# Binding the β-sheet of a Thermogladius CopG-family regulator

A β-sheet poses two chemical problems for a binder: an exposed edge offers backbone groups that need hydrogen-bond partners, while its face presents side chains that must be matched in shape and polarity. The target here, a putative CopG-family transcriptional regulator from Thermogladius, or possibly one domain of it, poses both to a 79-residue minibinder.

Target sequence: MKRRRFGISLPEELACELDRISREHGLDRSSVIATAVEKYVEGMSHYKNRHECLGVCIAVTEGEPNLRLEEFREVVVGYYHNHAKGLCLNIFVLRGDSNKVLELYYKLKKSSKKTVLVPLH

Starting binder: QSHFFFDPKDIKDVVEILIKALKKIIEEADERGDEEKKKKFEELLKELERLEKEGASSYAFFIVIMRVFIKIYKYYFKQ

In silico complex, binder last:
């Protein structure tokens, strides 16, 4: 992963708290900041995506997808499966909670040869 | 094992979502100037919309939905 450098300015009290946390956990300041920013970005992404999502997810897998379909039943409106020559084509027609749709996508992405999530809305 | 795993009662919802997906793909093809792909997907869109207007049988929808799935797969993965 490529790293990017830039400077920041913090209120003195916050900078002191950052130094304390870094010392207590044996972490450098960059690591603590990266974790905090990652959590903030994740929270903002979920907030912006907390809505009814519509979409189609296509995944090519070597066998049956490694996921429990019952877990995602609330967002899967239709499912198509075709298996040939050691590869499976899986197509999910999706509607529902944006967080649940994204969870399905990322689980498929981890276990698939090819994955695409096609238009939300 | 090539089969659909959805209730025929859900066909309206599936079709609605596929129409939106087709419209997005058509828009993307138009932006790229790819008239051949735009035209092919417009034909599928028209067919789905016609079946919707006619109140077509689940079987008729099923056949067109299959063709749409295969076309979308080829569009994203065969290029």
């Amino acid at each position: 992963m490529k790293r990017r450098r830039f400077g920041i300015s913090l209120p003195e009290e916050l900078a002191c708290e950052l130094d304390r946390i870094s010392r207590e956990h044996g972490l450098d300041r960059s690591s603590v900041i990266a974790t905090a920013v990652e959590k903030y970005v994740e929270g903002m992404s979920h907030y912006k995506n907390r809505h009814e999502c519509l979409g189609v997810c296509i995944a090519v897998t070597e066998g049956e997808p490694n996921l429990r379909l019952e877990e995602f039943r609330e967002v899967v409106v239709g499912y198509y499966h075709n298996h040939a020559k050691g590869l499976c084509l899986n197509i999910f027609v999706l509607r529902g909670d944006s967080n649940k749709v994204l969870e399905l996508y990322y689980k498929l992405k981890k276990s698939s040869k090819k994955t695409v999530l096609v238009p939300l809305h | 094992q090539s089969h659909f795993f959805f209730d025929p009662k859900d066909i309206k919802d599936v079709v609605e979502i596929l129409i939106k997906a087709l419209k997005k793909i058509i828009e993307e093809a138009d932006e790229r100037g790819d008239e051949e792909k735009k035209k092919k997907f417009e034909e599928l869109l028209k067919e789905l919309e016609r079946l919707e207007k006619e109140g077509a049988s689940s079987y008729a929808f099923f056949i067109v939905i299959m063709r749409v799935f295969i076309k979308i797969y080829k569009y994203y993965f065969k290029q």

The structures and all effects on binding are a model's predictions, presumably reasonable but not measured.

Initially, binder strand residues His3 and Phe5 pair with the backbone of target His81 and Tyr79, while helices 1 and 3 cover the sheet. Each trial mutates the incumbent, the best design so far, and is compared with it.

## The strand and helical contacts

Trial 1 introduces F4K in the binder's strand, where Phe4 rests against target Tyr80. The mutation is predicted to be deleterious and is dropped. The variant has no reliable placement on the target; a flexible, charged lysine is probably a poor substitute for a hydrophobic partner to the tyrosine ring.

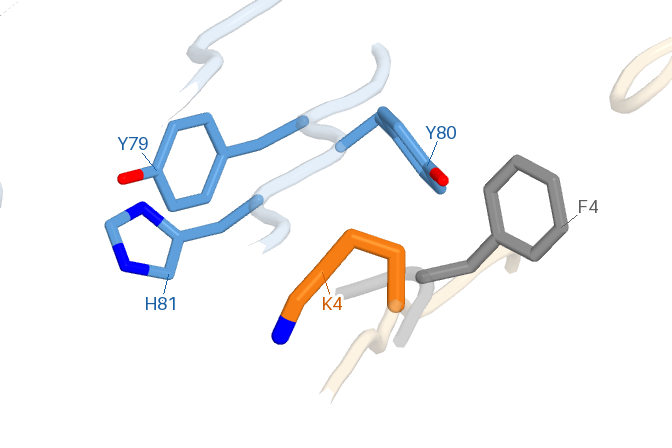
F4K beside target Tyr79, Tyr80 and His81, with the old side chain gray, the new one orange and target residues blue. Only one of the repeated predictions is pictured each time, with dashes for its possible hydrogen bonds; the text follows the consensus of the predictions, so the two can differ.

Trial 2 combines F4T with I17S in helix 1, where Ile17 contacts target Leu54 and Val93. The predicted effect is strongly deleterious, and the starting design stays. No dependable binding mode emerges. Both mutations shrink a hydrophobic side chain and add a hydroxyl, plausibly uncovering nonpolar surface, but their contributions cannot be separated.

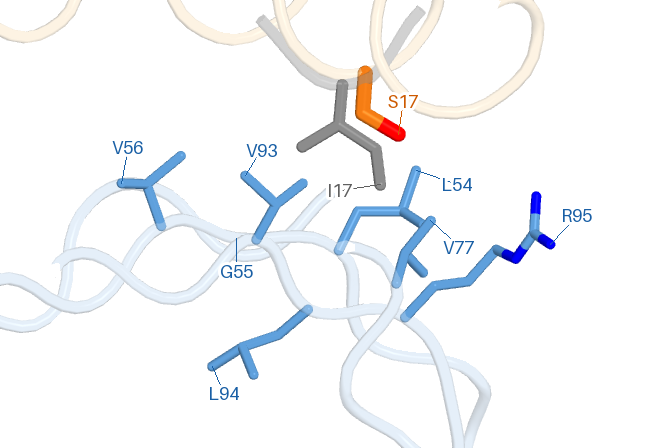
I17S, overlaid on the earlier pose, near target Leu54, Val77 and Val93.

Trial 3 pairs K23R, at a helix 1 position without persistent target contact, with F77I in helix 3. Binder Phe77 lies against target Ile58, Lys114, Thr115 and Val116. Together they are predicted to be deleterious, and neither is kept. The variant's placement is uncertain. Isoleucine may be too short to span the patch the ring covered, although an effect of the arginine cannot be excluded.

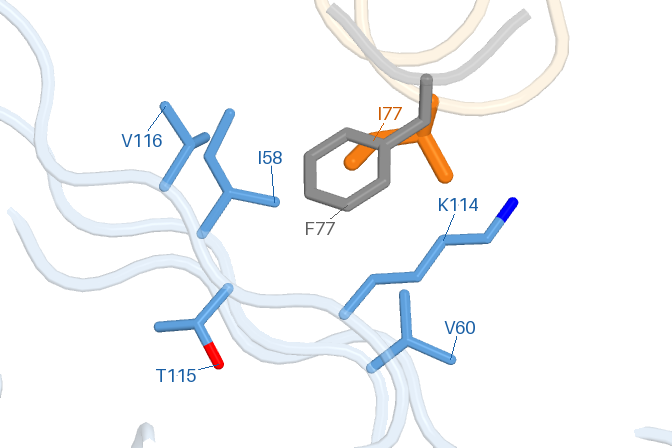
F77I, overlaid on the earlier pose, with target Ile58, Val60, Lys114, Thr115 and Val116.

Trial 4 makes K20Q and K24V in helix 1, where Lys20 leans on target Leu54 and Lys24 grazes target Pro119. This pair is rejected, being predicted to be strongly deleterious. The model cannot place the variant confidently. Lysine offers a long aliphatic stem as well as a charge, and losing either at one or both positions could matter.

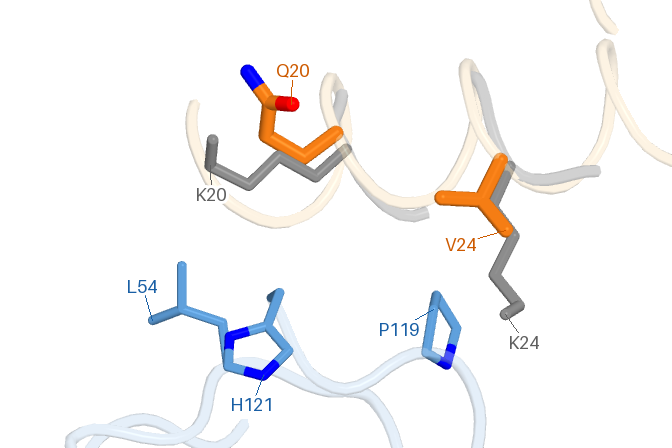
K20Q and K24V, overlaid on the earlier pose, near target Leu54, Pro119 and His121.

## The helices against the sheet face

In trial 5, D10N alters a helix 1 aspartate that only brushes target Val77. The mutation is predicted to be beneficial and enters the incumbent. Asn10 hydrogen-bonds to the backbone of that valine, and binder Lys24 gains contact with target Val118, although binder Ser2 loses its hydrogen bond to target Tyr80. A neutral amide, able to donate as well as accept hydrogen bonds, probably suits this spot better than a carboxylate.

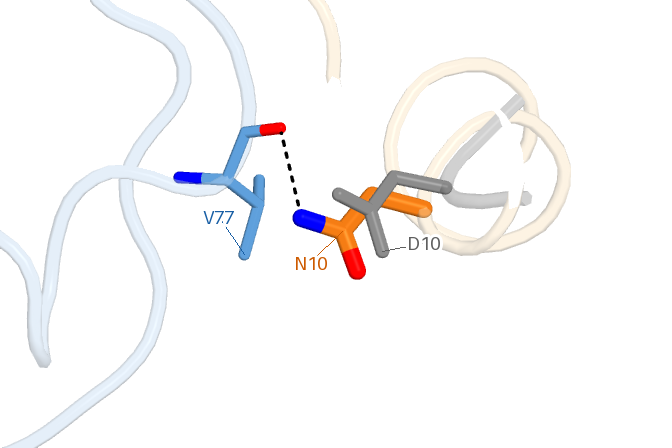
D10N next to target Val77.

Trial 6 tests F69L in helix 3, where the phenylalanine meets target Tyr80, Ile91 and Val93. Predicted to be beneficial, it is carried forward. Leu69 retains Tyr80 and Ile91. Binder Phe4 now reaches target Tyr79, binder Tyr76 reaches target Ile58, and the Ser2 hydrogen bond returns, while Asn10's bond and binder Phe6's packing on target Gly78 disappear. A smaller hydrophobic residue may let the helix settle more comfortably.

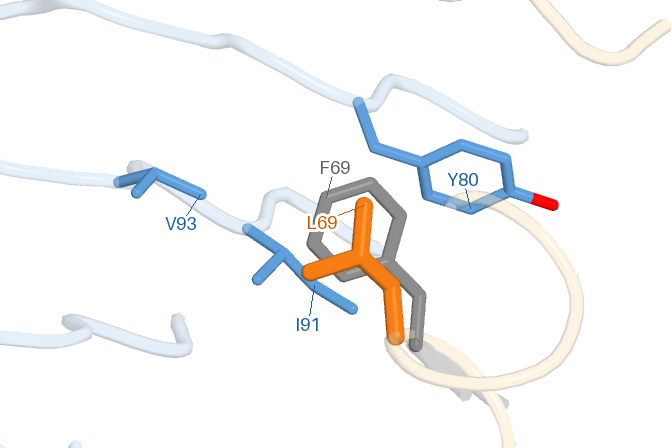
F69L among target Tyr80, Ile91 and Val93.

Trial 7 changes the same position with L69K, replacing the leucine that touches target Tyr80 and Ile91. The prediction is strongly deleterious, so leucine remains. Lysine keeps both contacts and binder His3 gains packing on target His81, but binder Phe4 and Asp13 lose their packing on target Tyr79 and Arg95, respectively. The likely cost is stripping water from a charge in nonpolar surroundings.

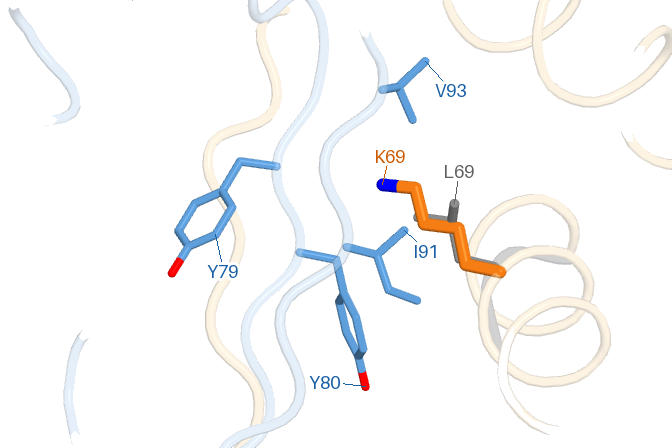
L69K with target Tyr79, Tyr80, Ile91 and Val93.

Trial 8, A21V, enlarges a helix 1 residue that sits against target Leu120. It is predicted to be deleterious and is discarded. Valine contacts target Gly55, Val56 and Pro119 instead. Despite some gains along the helix, binder Lys20 loses target Leu120 and binder Lys24 loses target Val118, suggesting that the branched side chain displaces its neighbours.

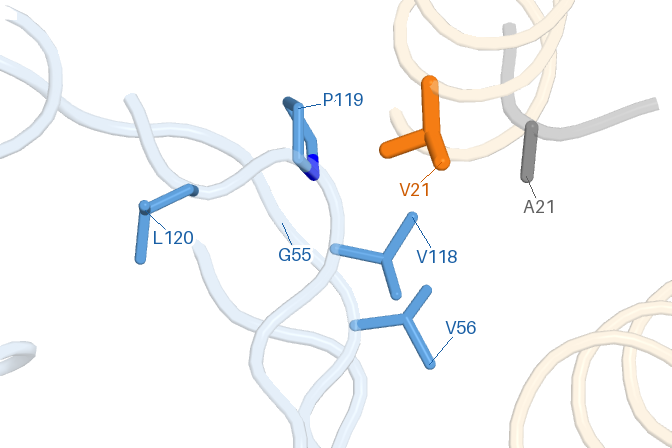
A21V near target Gly55, Val56, Val118, Pro119 and Leu120.

Trial 9 introduces K24N. Binder Lys24 now lies along target Val118 and hydrogen-bonds to the backbone of target Pro119. A strongly deleterious effect is predicted, leaving the incumbent unchanged. Asparagine preserves the hydrogen bond but not the packing, and binder Ser2, Leu69 and Tyr73 also lose interactions. Lysine's reach appears to matter, consistent with the earlier variant containing valine here.

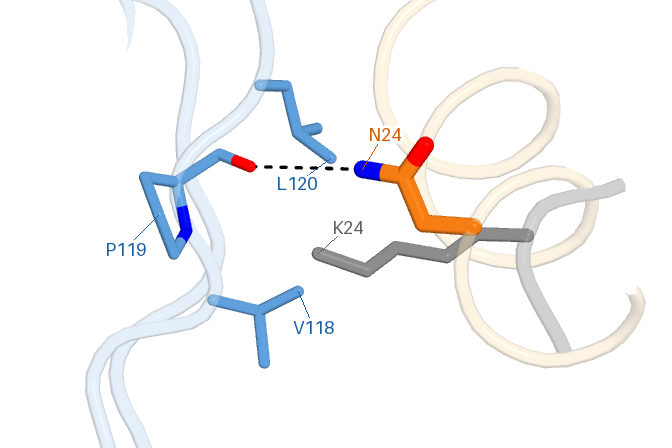
K24N beside target Val118, Pro119 and Leu120.

Trial 10 combines F5Y, Y73L and Y76M. In the strand, Phe5 pairs with and rests on target Tyr79; in helix 3, Tyr73 contacts target Ile58 and Leu89, and Tyr76 covers target Ile58, Val116 and Val118. The combination is predicted to be strongly deleterious and is abandoned. No trustworthy complex results. Removing both rings from helix 3 could leave the aliphatic patch poorly covered, but no mutation is isolated.

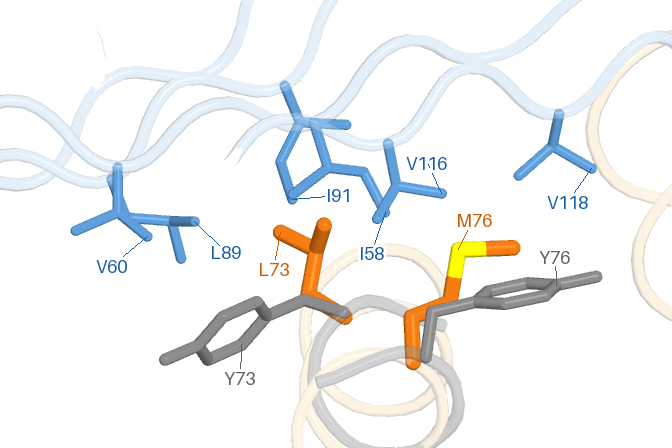
Y73L and Y76M, overlaid on the earlier pose, with target Ile58, Leu89, Val116 and Val118.

## The amino-terminal strand and its loops

Trial 11 brings together F4L, V15I and I72V. Binder Phe4 contacts target Tyr79 and Tyr80, Val15 in helix 1 has no lasting target contact, and Ile72 in helix 3 skims target Ile58. The set is predicted to be beneficial, and all three are retained. Leu4 keeps Tyr80, while contacts at positions 15 and 72 are unchanged. Binder Lys20 gains a hydrogen bond to the backbone of target His121, and binder Val14 loses target Val93. Credit cannot be assigned, but position 4 seems to need hydrophobicity more than aromaticity.

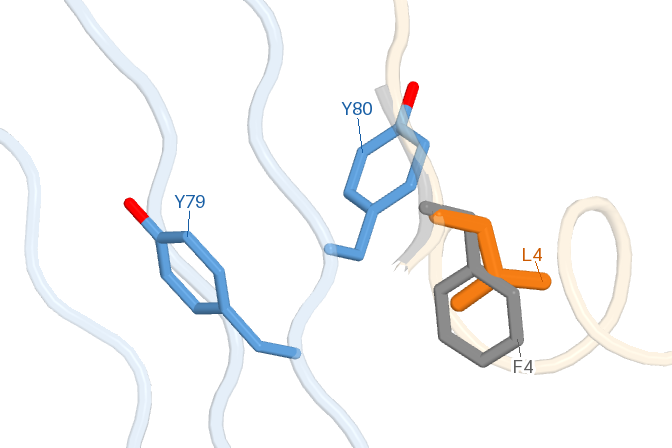
F4L against target Tyr79 and Tyr80.

Trial 12 places S2G and F6M in the loops flanking the strand. Ser2 packs against and hydrogen-bonds to target Tyr80, whereas Phe6 lightly touches target Val77 and Gly78. The pair joins the incumbent, as it is predicted to be beneficial. Both new residues make only glancing contact. Binder Val14 and Leu69 regain target Val93, while Leu69 leaves target Tyr80, binder Asp13 leaves target Val77, and binder Gln1 loses its backbone bond to target His83. The binder may seat itself differently, but these contacts do not clearly explain the gain.

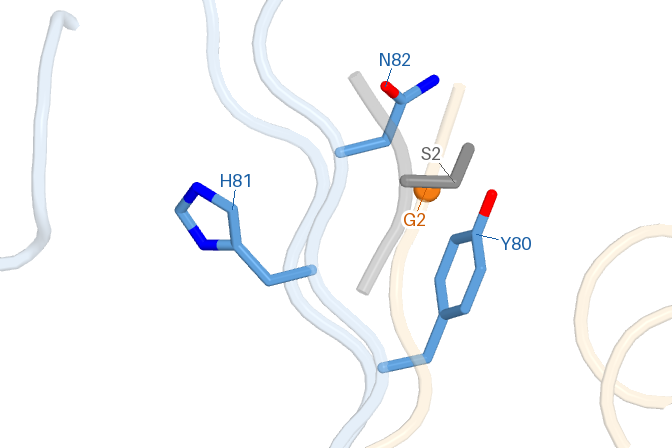
S2G near target Tyr80, His81 and Asn82.

Trial 13 tests F5L, at the strand residue that pairs with and packs against target Tyr79. This mutation is predicted to be strongly deleterious, and phenylalanine stays. Leucine maintains both interactions, though binder Lys20 loses packing on target His121 and binder Leu69 loses target Val93. The local contacts hardly explain so large an effect; the ring may fit Tyr79 better or help position the strand.

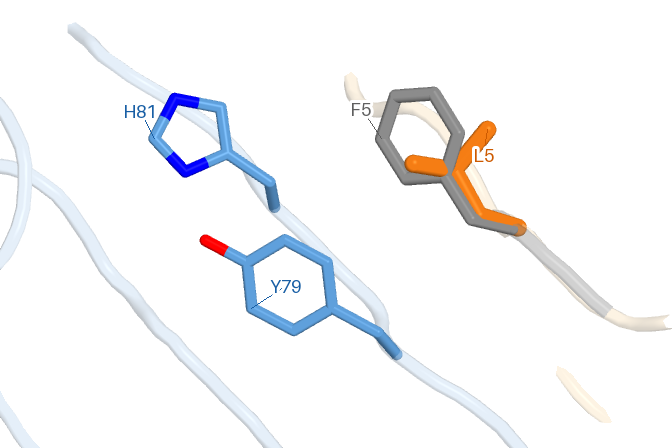
F5L with target Tyr79 and His81.

Trial 14, Q1N, shortens the binder's first residue, which grazes target Asn82. The change is predicted to be neutral and is not adopted. Asparagine makes the same faint contact, as might be expected of similar amides at a chain end.

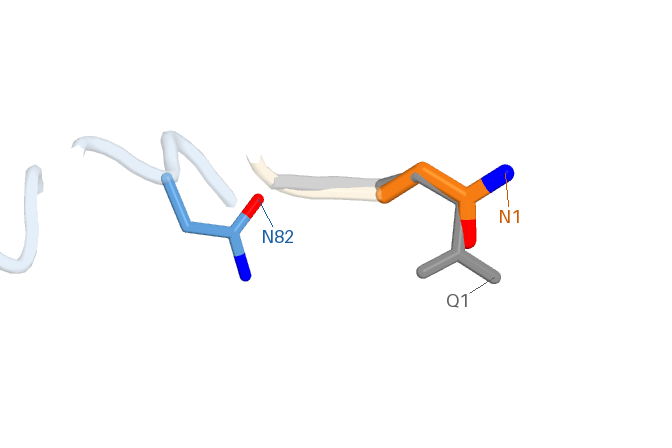
Q1N beside target Asn82.

## Helix 3 and the sheet

Trial 15 makes I70M, where the binder's isoleucine rests on target Tyr80. Its predicted effect is neutral, so the incumbent stands. Methionine keeps Tyr80 and also reaches target Leu89, while binder Leu69 trades target Val93 for Tyr80. Either hydrophobic side chain seems adequate.

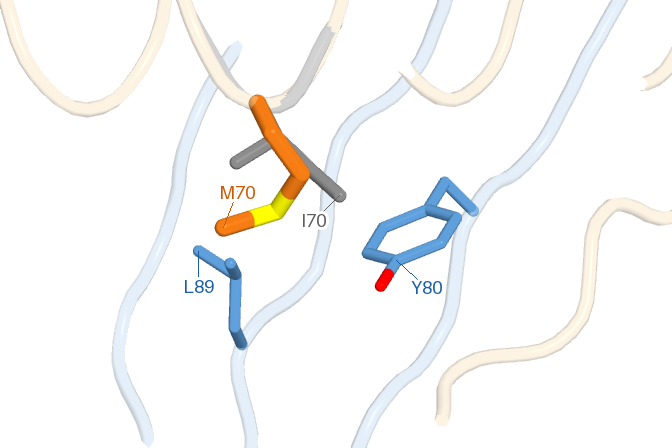
I70M near target Tyr80 and Leu89.

Trial 16 introduces Y76I, replacing the binder ring that covers target Ile58, Val116 and Val118. The mutation is predicted to be strongly deleterious and is rejected. The variant has no well-defined position on the target. As with methionine in trial 10, an aliphatic side chain probably cannot reproduce the ring's broad coverage.

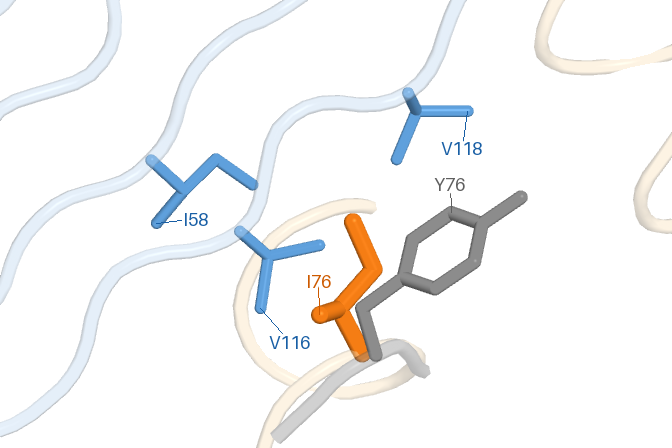
Y76I, overlaid on the earlier pose, with target Ile58, Val116 and Val118.

## What the interface asks of a binder

The best design comes from trial 12 and carries S2G, F4L, F6M, D10N, V15I, F69L and I72V. It is predicted to bind far better than the starting design, with a confidently modelled interface.

Final binder: QGHLFMDPKNIKDVIEILIKALKKIIEEADERGDEEKKKKFEELLKELERLEKEGASSYAFFIVIMRVLIKVYKYYFKQ

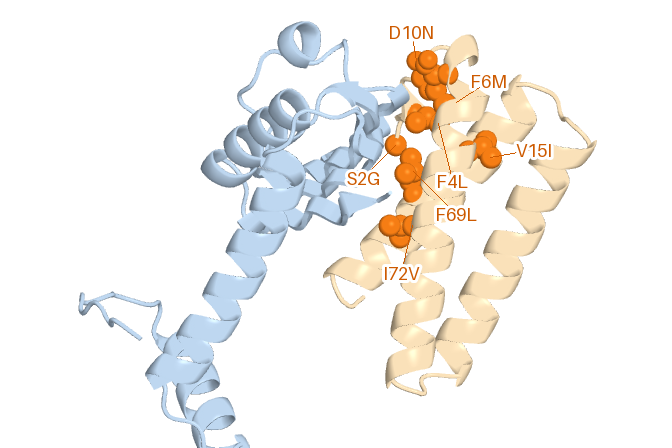
The final complex, with the target pale blue, the binder pale orange and side chains differing from the start as orange spheres.

At the sheet edge, the predictions favor backbone pairing of binder residues 3 and 5 with target His81 and Tyr79, with phenylalanine at 5 and a hydrophobic residue at 4 against target Tyr80.

Along helix 1, they favor neutral Asn10 beside target Val77, small Ala21 against target Leu120, and long Lys24 over target Val118. The best design also retains Val14 and Ile17 on target Val93, Lys20 near target Leu54 and His121, and Asp13 in a salt bridge with target Arg95, though none is tested alone.

On helix 3, they favor leucine at 69 against target Ile91 and Val93, isoleucine or methionine at 70, and tyrosine at 76. Evidence for the rings at 73 and 77, which help cover target Ile58, comes only from combined mutations.

The predictions argue against charge at binder positions 4 and 69, extra bulk at 21, a shorter side chain at 24, and aliphatic replacements for the rings at 5 and 76.